# Reading a minibinder's interface with a DUF721 protein

The binder covers a largely helical surface of a DUF721 domain-containing protein from the Parcubacteria group, where nonpolar side chains lie among charged and polar ones. All structures and binding effects here are predicted by computation; none was measured in a laboratory.

Target sequence: MAMKSLGEILKKQMKQQAPGWKHVEASLVVEKTNDVLLEFFGVESKRFAQAVYFKERTISITCLSSVMAQEIKLNEKKIITAINNKLGGQTVEKVRYLA

Starting binder, 77 residues: DEALERAFREVAPGLSPKKRREALMSYRLYVKVLRRLQAKLAAADPGDEERVAQLEFDIDLVRDAIRAMIKYYAQHQ

Backbone model:
């Protein structure tokens, strides 16, 4: 990966001037995670799993079905990779599962 | 881009003076990044498909970031 990600470019420039970047980044990560969940599991996934919160390289996903939680866990590495591909860098490291 | 500017203009008047200043600084920065990427795309060799695709990806992501910034300030007046 020779090119800098959007997150890296924005972080460098935002370090100087932009209060609130962490909230923007968190919103982007949550949105892209929900997009990935939809892509992996279809529209029905919205009923049973939703990304809700990003902090400290960890995306928190609310799971209302144990089956859905197991499916996400089985595919965790692929899901993290897909999220990071949409973000253009290695932003997400871990998934936290919430009841 | 016109939809994003319109959205920002709808949010900005409802902010406190301090929040409006912060939002304007952030908006200007994000737009500056967007314009830089658009200029790079305009200057890119159309035959360099990988570079064109990467620039288009980056532009779309910056637009998403602008939308997220506008939404954040709409919720935190």

The binder meets the target through its second and third helices. Each design makes one edit to the current lead, the best binder so far, which at first is the starting sequence.

## 1. M69Y

Q: Binder M69, in helix 3, packs against target V24. Suppose it were tyrosine. Would the predicted binding be poorer?

A: Yes, poorer. No reliable pose emerges, so the new contacts are unknown. A rigid ring may fit less easily here than flexible methionine.

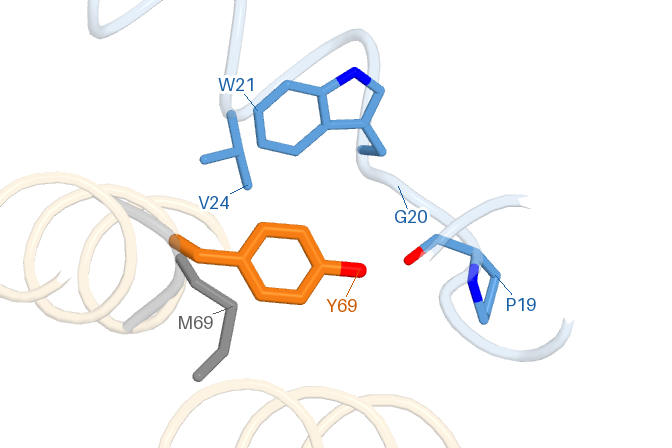
M69Y overlaid on the earlier pose near target P19, G20, W21 and V24, with the old side chain gray, the new one orange and target residues blue. Only one of the repeated predictions is pictured each time, with dashes for its possible hydrogen bonds; the text counts only contacts that most of the models share.

## 2. Y72Q

Q: Binder Y72, in helix 3, rests against target H23. Does glutamine bring stronger predicted binding than the current lead's?

A: No, it weakens greatly, and the pose is uncertain. Glutamine probably cannot replace the broad face that tyrosine offers the histidine.

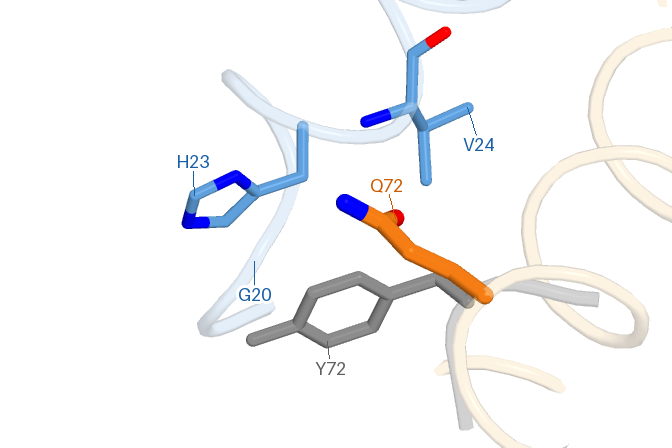
Y72Q overlaid on the earlier pose near target G20, H23 and V24.

## 3. F57Y

Q: Binder F57, in helix 3, lies against target K86 and G88. Is tyrosine's predicted effect on affinity positive, negative or null?

A: Negative. The complex cannot be modelled with confidence. The only addition is a hydroxyl, which may lack room or a hydrogen-bond partner.

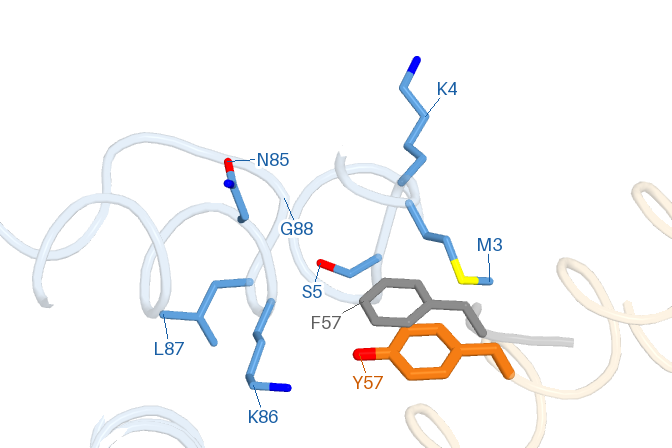
F57Y near target K86, L87 and G88.

## 4. A68L

Q: Binder A68, in helix 3, only grazes target V24 and S27. With leucine there, would the model show a poorer binder?

A: No, a better one. L68 packs against target S27 and L28, although binder Y30 loses touch with target W21. Leucine likely fills space that alanine leaves empty. This design becomes the current lead.

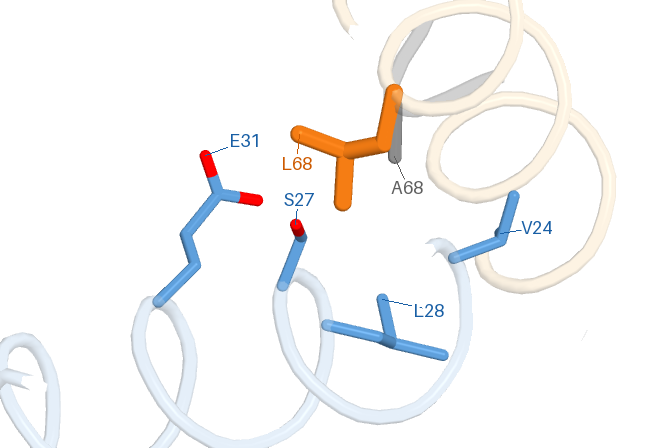
A68L near target V24, S27, L28 and E31.

## 5. A65I

Q: Binder A65, one turn earlier in helix 3, just brushes target V24. Does isoleucine strengthen the computed binding?

A: Yes, it does. I65 meets target W21 and L28, and binder Y30 gains contact with target A18. The branched side chain probably buries more of this nonpolar patch. The current lead now carries A68L and A65I.

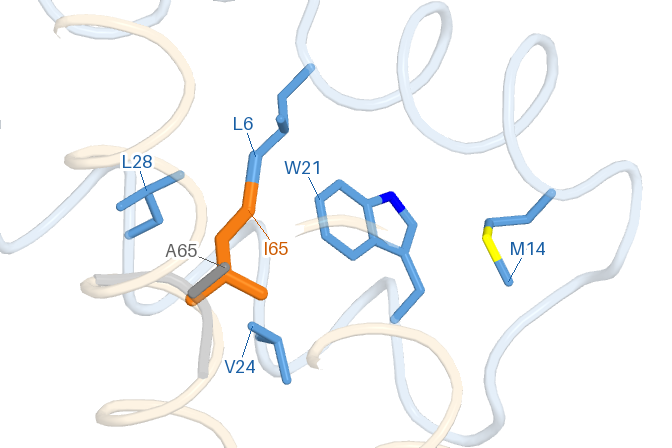
A65I near target W21, V24 and L28.

## 6. Y30M

Q: Binder Y30, in helix 2, now touches target A18. Is methionine expected to raise affinity, lower it or leave it alone?

A: To lower it. M30 lies against target L10 and M14 instead, and binder S26 loses its hydrogen bond to the backbone of target P19. The shifted packing may hold that loop less securely.

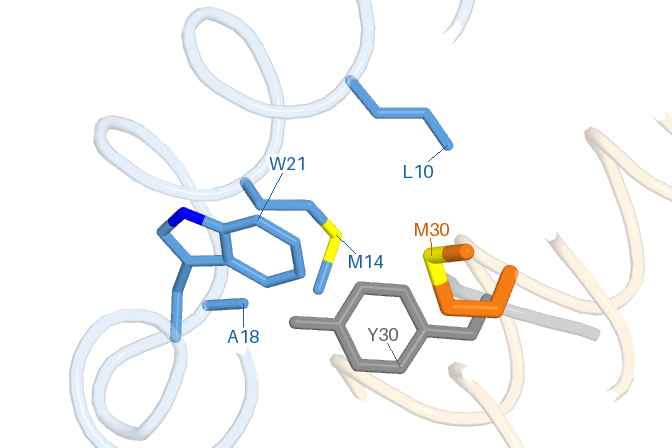
Y30M near target L10, M14, A18 and W21.

## 7. Q75S

Q: Binder Q75, late in helix 3, has no lasting contact with the target. Suppose it were serine. Would predicted binding suffer?

A: No, it stays about the same. Serine makes no stable contact either, so this position seems to lie outside the interface. The edit is not kept.

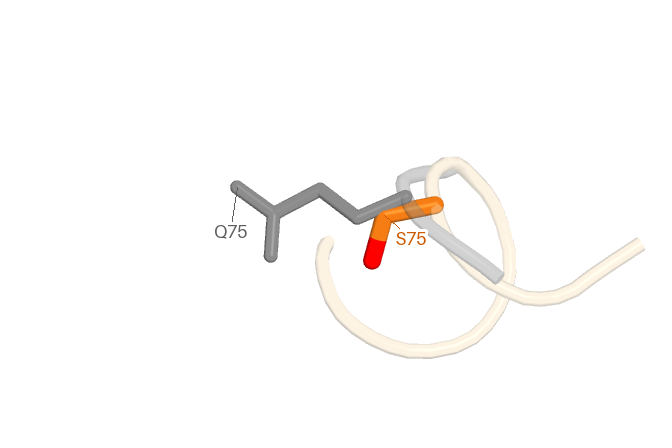
Q75S, with no target residue close enough to be drawn.

## 8. I65R

Q: Binder I65 sits against target W21 and L28. Does arginine give tighter modelled binding than the current lead's?

A: No, it becomes far weaker. R65 touches target V24 and L28 and forms a salt bridge with target E25, but the W21 contact is gone, as is binder Y30's contact with target A18. Placing a charge in a nonpolar patch probably costs more than the salt bridge and new contacts elsewhere repay.

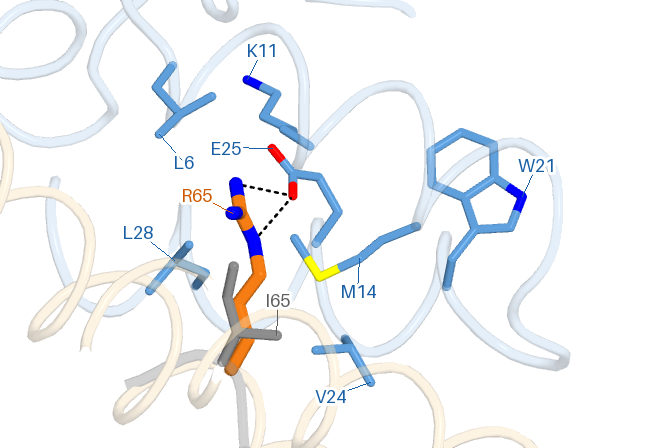
I65R near target W21, V24, E25 and L28.

## 9. S26K

Q: Binder S26, in helix 2, hydrogen-bonds to the backbone of target P19. Is lysine's computed effect on affinity positive, negative or null?

A: Strongly negative. K26 keeps a hydrogen bond to that backbone, but binder Y30 leaves target A18 and binder M69 leaves target V24. The longer side chain may push the surfaces apart.

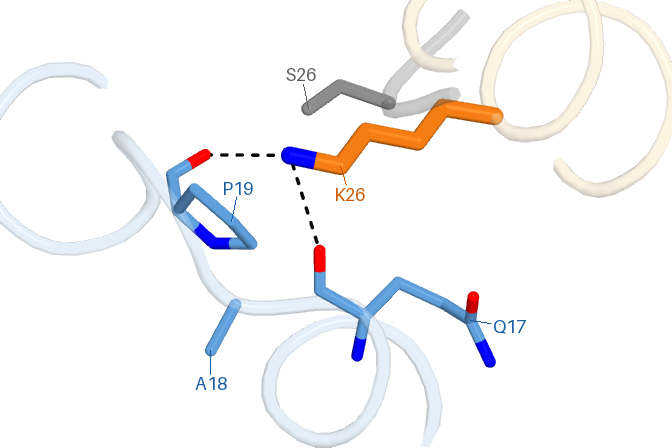
S26K near target Q17, A18 and P19.

## 10. Y30R

Q: Suppose binder Y30, which touches target A18, were arginine. Would the design be a poorer binder in the prediction?

A: No, about as good as before. R30 packs against target M14 and A18 and hydrogen-bonds to the backbone of target M14 and Q16. Binder S26 switches its hydrogen bond from target P19 to Q17, and binder M69 loses target V24. Arginine's reach and polar tip, a combination methionine lacks, may offset the losses. The current lead keeps tyrosine.

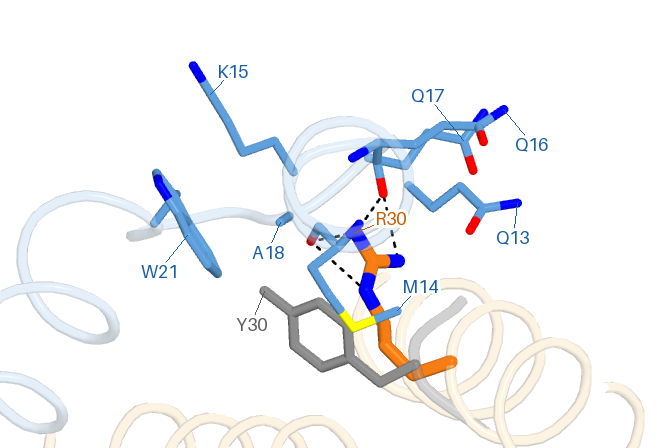
Y30R near target M14, Q16 and A18.

## 11. L68R

Q: Binder L68 contacts target S27 and L28. Does arginine bring about stronger predicted binding?

A: No, it falls sharply, and no dependable pose is found. Although acidic target E31 is nearby, the gain from alanine to leucine and this loss together suggest that the site favors nonpolar bulk.

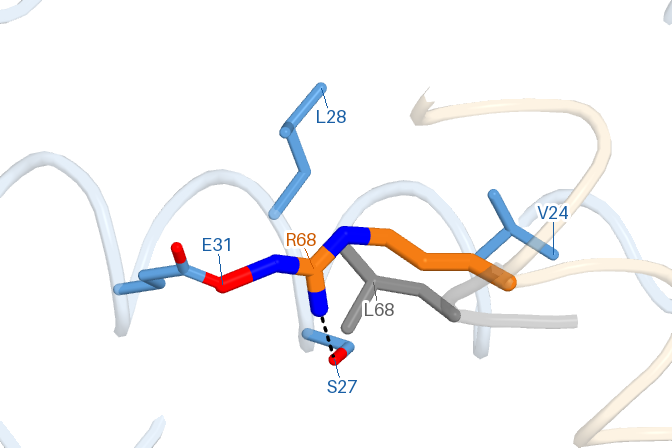
L68R near target V24, S27, L28 and E31.

## 12. E22R

Q: Binder E22, in helix 2, leans on target P19. Is the modelled effect of arginine on affinity positive, negative or null?

A: Essentially null. R22 still touches the proline, and added contacts elsewhere, including binder L37 with target L10, bring no clear gain. Charge seems to matter little here. The current lead stands.

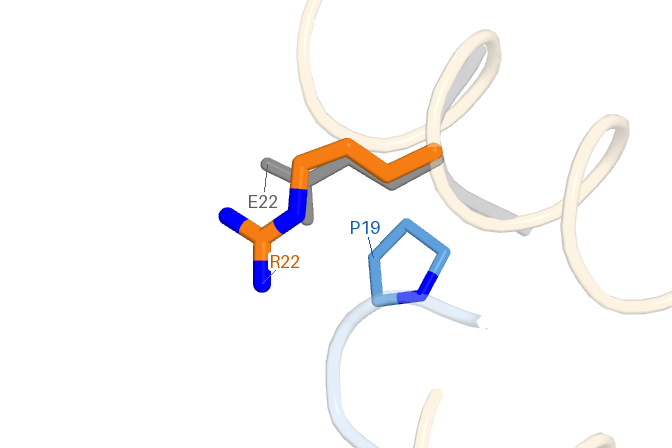
E22R beside target P19.

## 13. M25F

Q: Binder M25, in helix 2, also touches target P19. With phenylalanine in its place, would weaker binding be expected?

A: No, it is about level. F25 spreads across target Q17, A18 and P19, and binder L29 reaches target Q17. The contacts do not explain why wider coverage brings no gain. Methionine stays.

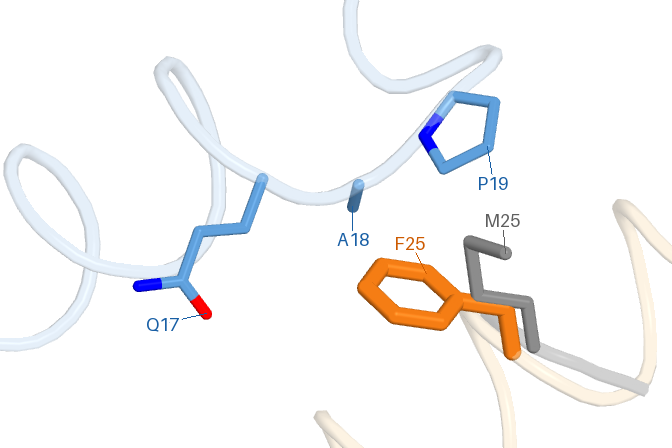
M25F near target Q17, A18 and P19.

## 14. L37T

Q: Binder L37, in helix 2, makes no persistent target contact in the current lead. Does threonine improve predicted binding?

A: No, it roughly matches the current lead's. T37 also stays clear of the target, which may be why the swap is tolerated. Binder L29 and Y30 pick up target Q17 and W21, respectively, but the edit is not kept.

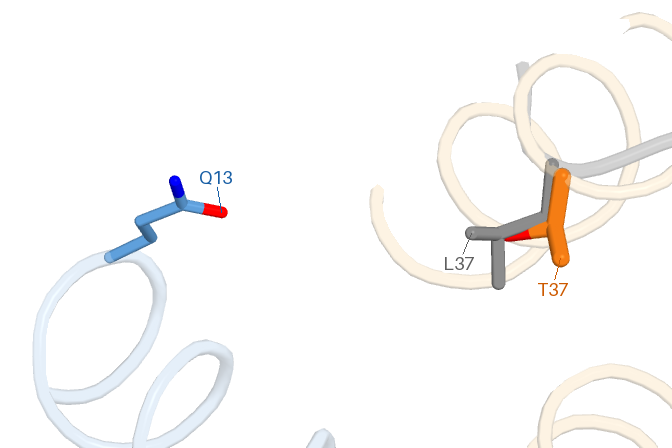
L37T near target Q13.

## 15. K40E

Q: Binder K40, in helix 2, has no regular contact with the target. Is glutamate's predicted effect on affinity positive, negative or null?

A: Positive. E40 packs against target L6, while binder L29, Y30 and L37 gain target Q17, W21 and L10, respectively. Reversing the charge may help helix 2 settle against this lysine-rich stretch of the target. However, E40 forms no salt bridge, and similar contacts appear in neutral designs, so the cause is uncertain. K40E joins the current lead.

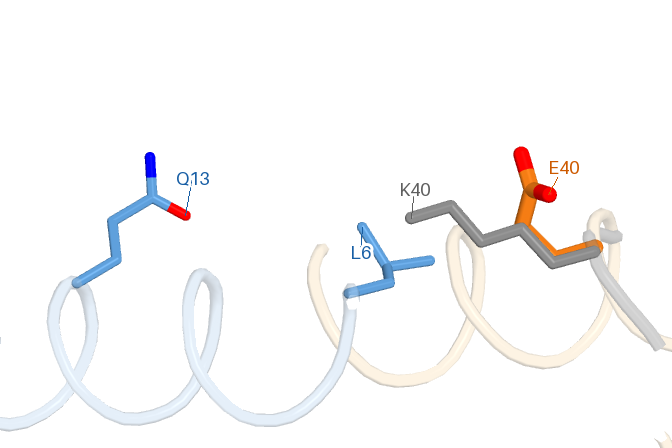
K40E near target L6 and Q13.

## 16. E22Q

Q: Binder E22 still rests on target P19. Suppose it were glutamine. Would computed binding be poorer?

A: No, much the same. Q22 keeps the contact, and binder L29 adds target Q13. Negative, positive and neutral side chains all serve, probably because their carbon stems do the packing. Glutamate stays.

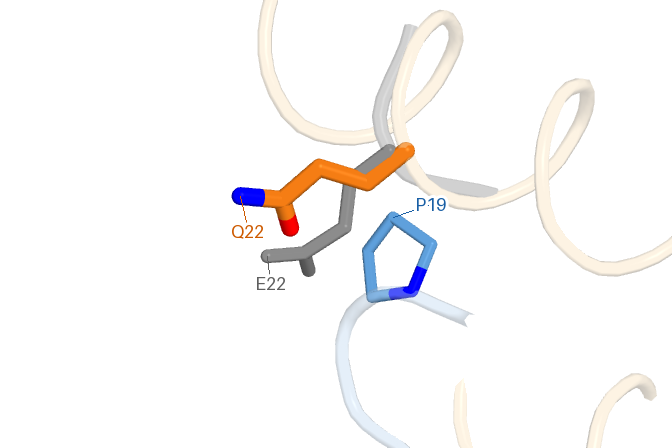
E22Q beside target P19.

## 17. Y73W

Q: Binder Y73, in helix 3, only skims target P19. Does tryptophan yield stronger modelled binding?

A: No, it weakens. W73 holds no steady target contact. Binder Y72 gains target G20 and V24, but binder E22, M25 and S26 all lose target P19. Tyrosine may indirectly help seat that loop.

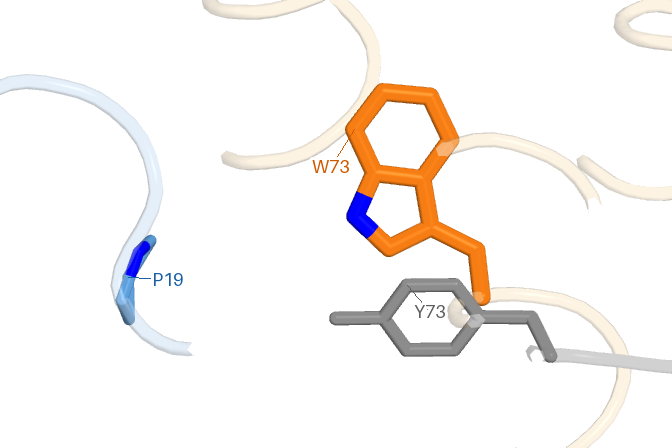
Y73W near target P19.

## 18. Y30D

Q: Binder Y30 now lies against target M14, A18 and W21. Is aspartate's expected effect on affinity positive, negative or null?

A: Negative. D30 retains only target M14. Binder M25 and S26 lose target P19, and binder L29 loses target A18. Aspartate is probably too short and too polar to span this surface as tyrosine or arginine can.

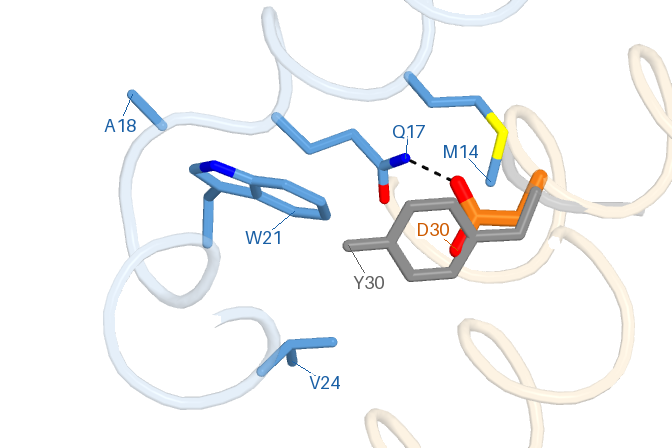
Y30D near target M14, A18 and W21.

## 19. Y73L

Q: Suppose binder Y73, with its faint touch on target P19, were leucine. Would the predicted binding be poorer?

A: Yes, poorer. L73 forms no lasting target contact, and the only gain is between binder R36 and target L10. With both larger and smaller replacements faring worse, tyrosine may have a shaping role, though the contacts do not establish one.

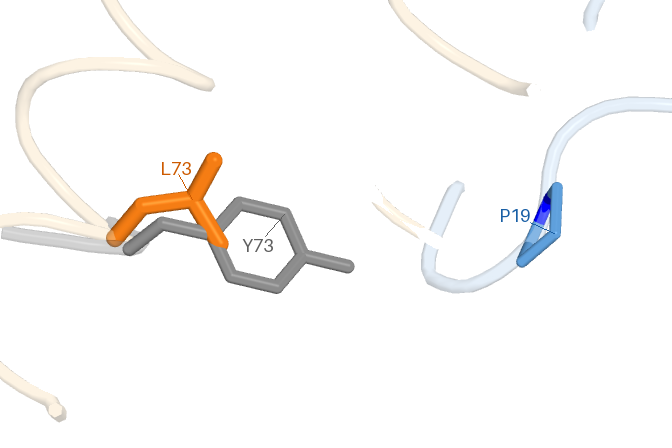
Y73L near target P19.

## What this target wants from a binder

The best design carries A68L, A65I and K40E. It is predicted to bind far better than the starting binder, with a confidently modelled interface.

Final binder: DEALERAFREVAPGLSPKKRREALMSYRLYVKVLRRLQAELAAADPGDEERVAQLEFDIDLVRDIIRLMIKYYAQHQ

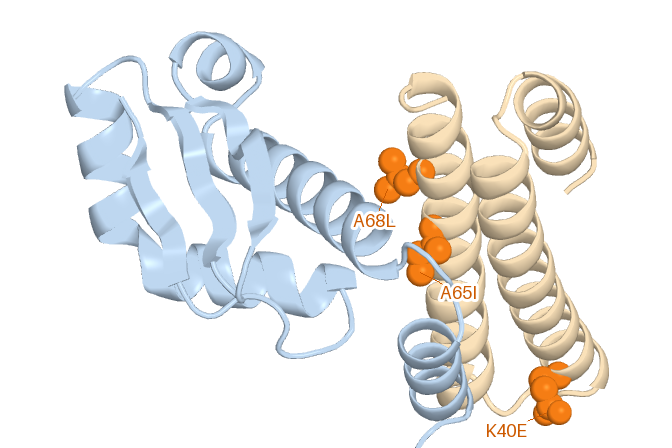
The whole final complex, with the target pale blue, the binder pale orange and side chains that differ from the start as orange spheres.

On helix 3, the predictions favor substantial nonpolar side chains at binder positions 65 and 68, where isoleucine and leucine cover target W21, V24, S27 and L28. They also favor keeping binder F57 against target K86 and G88, binder M69 against target V24, and binder Y72 against target H23. Binder D64 and R67 form salt bridges with target K32 and E31, respectively, but neither is tested by an edit.

On helix 2, the predictions favor small, polar S26 at the backbone of target P19, and glutamate over lysine at binder position 40, beside target L6. Binder position 30 suits a long side chain with a polar tip, tyrosine or arginine, against target M14 and A18. Binder L29 and V33, also untested, add nonpolar packing along target L10, M14 and A18. Binder positions 22, 25, 37 and 75 tolerate the replacements tried.

The predictions argue most strongly against arginine at binder position 65 or 68, lysine at 26 and glutamine at 72. They also disfavor tyrosine at 57 or 69, methionine or aspartate at 30, and tryptophan or leucine at 73. Overall, they favor filling the target's nonpolar patch with side chains that fit while preserving the binder's hold on the loop around target P19.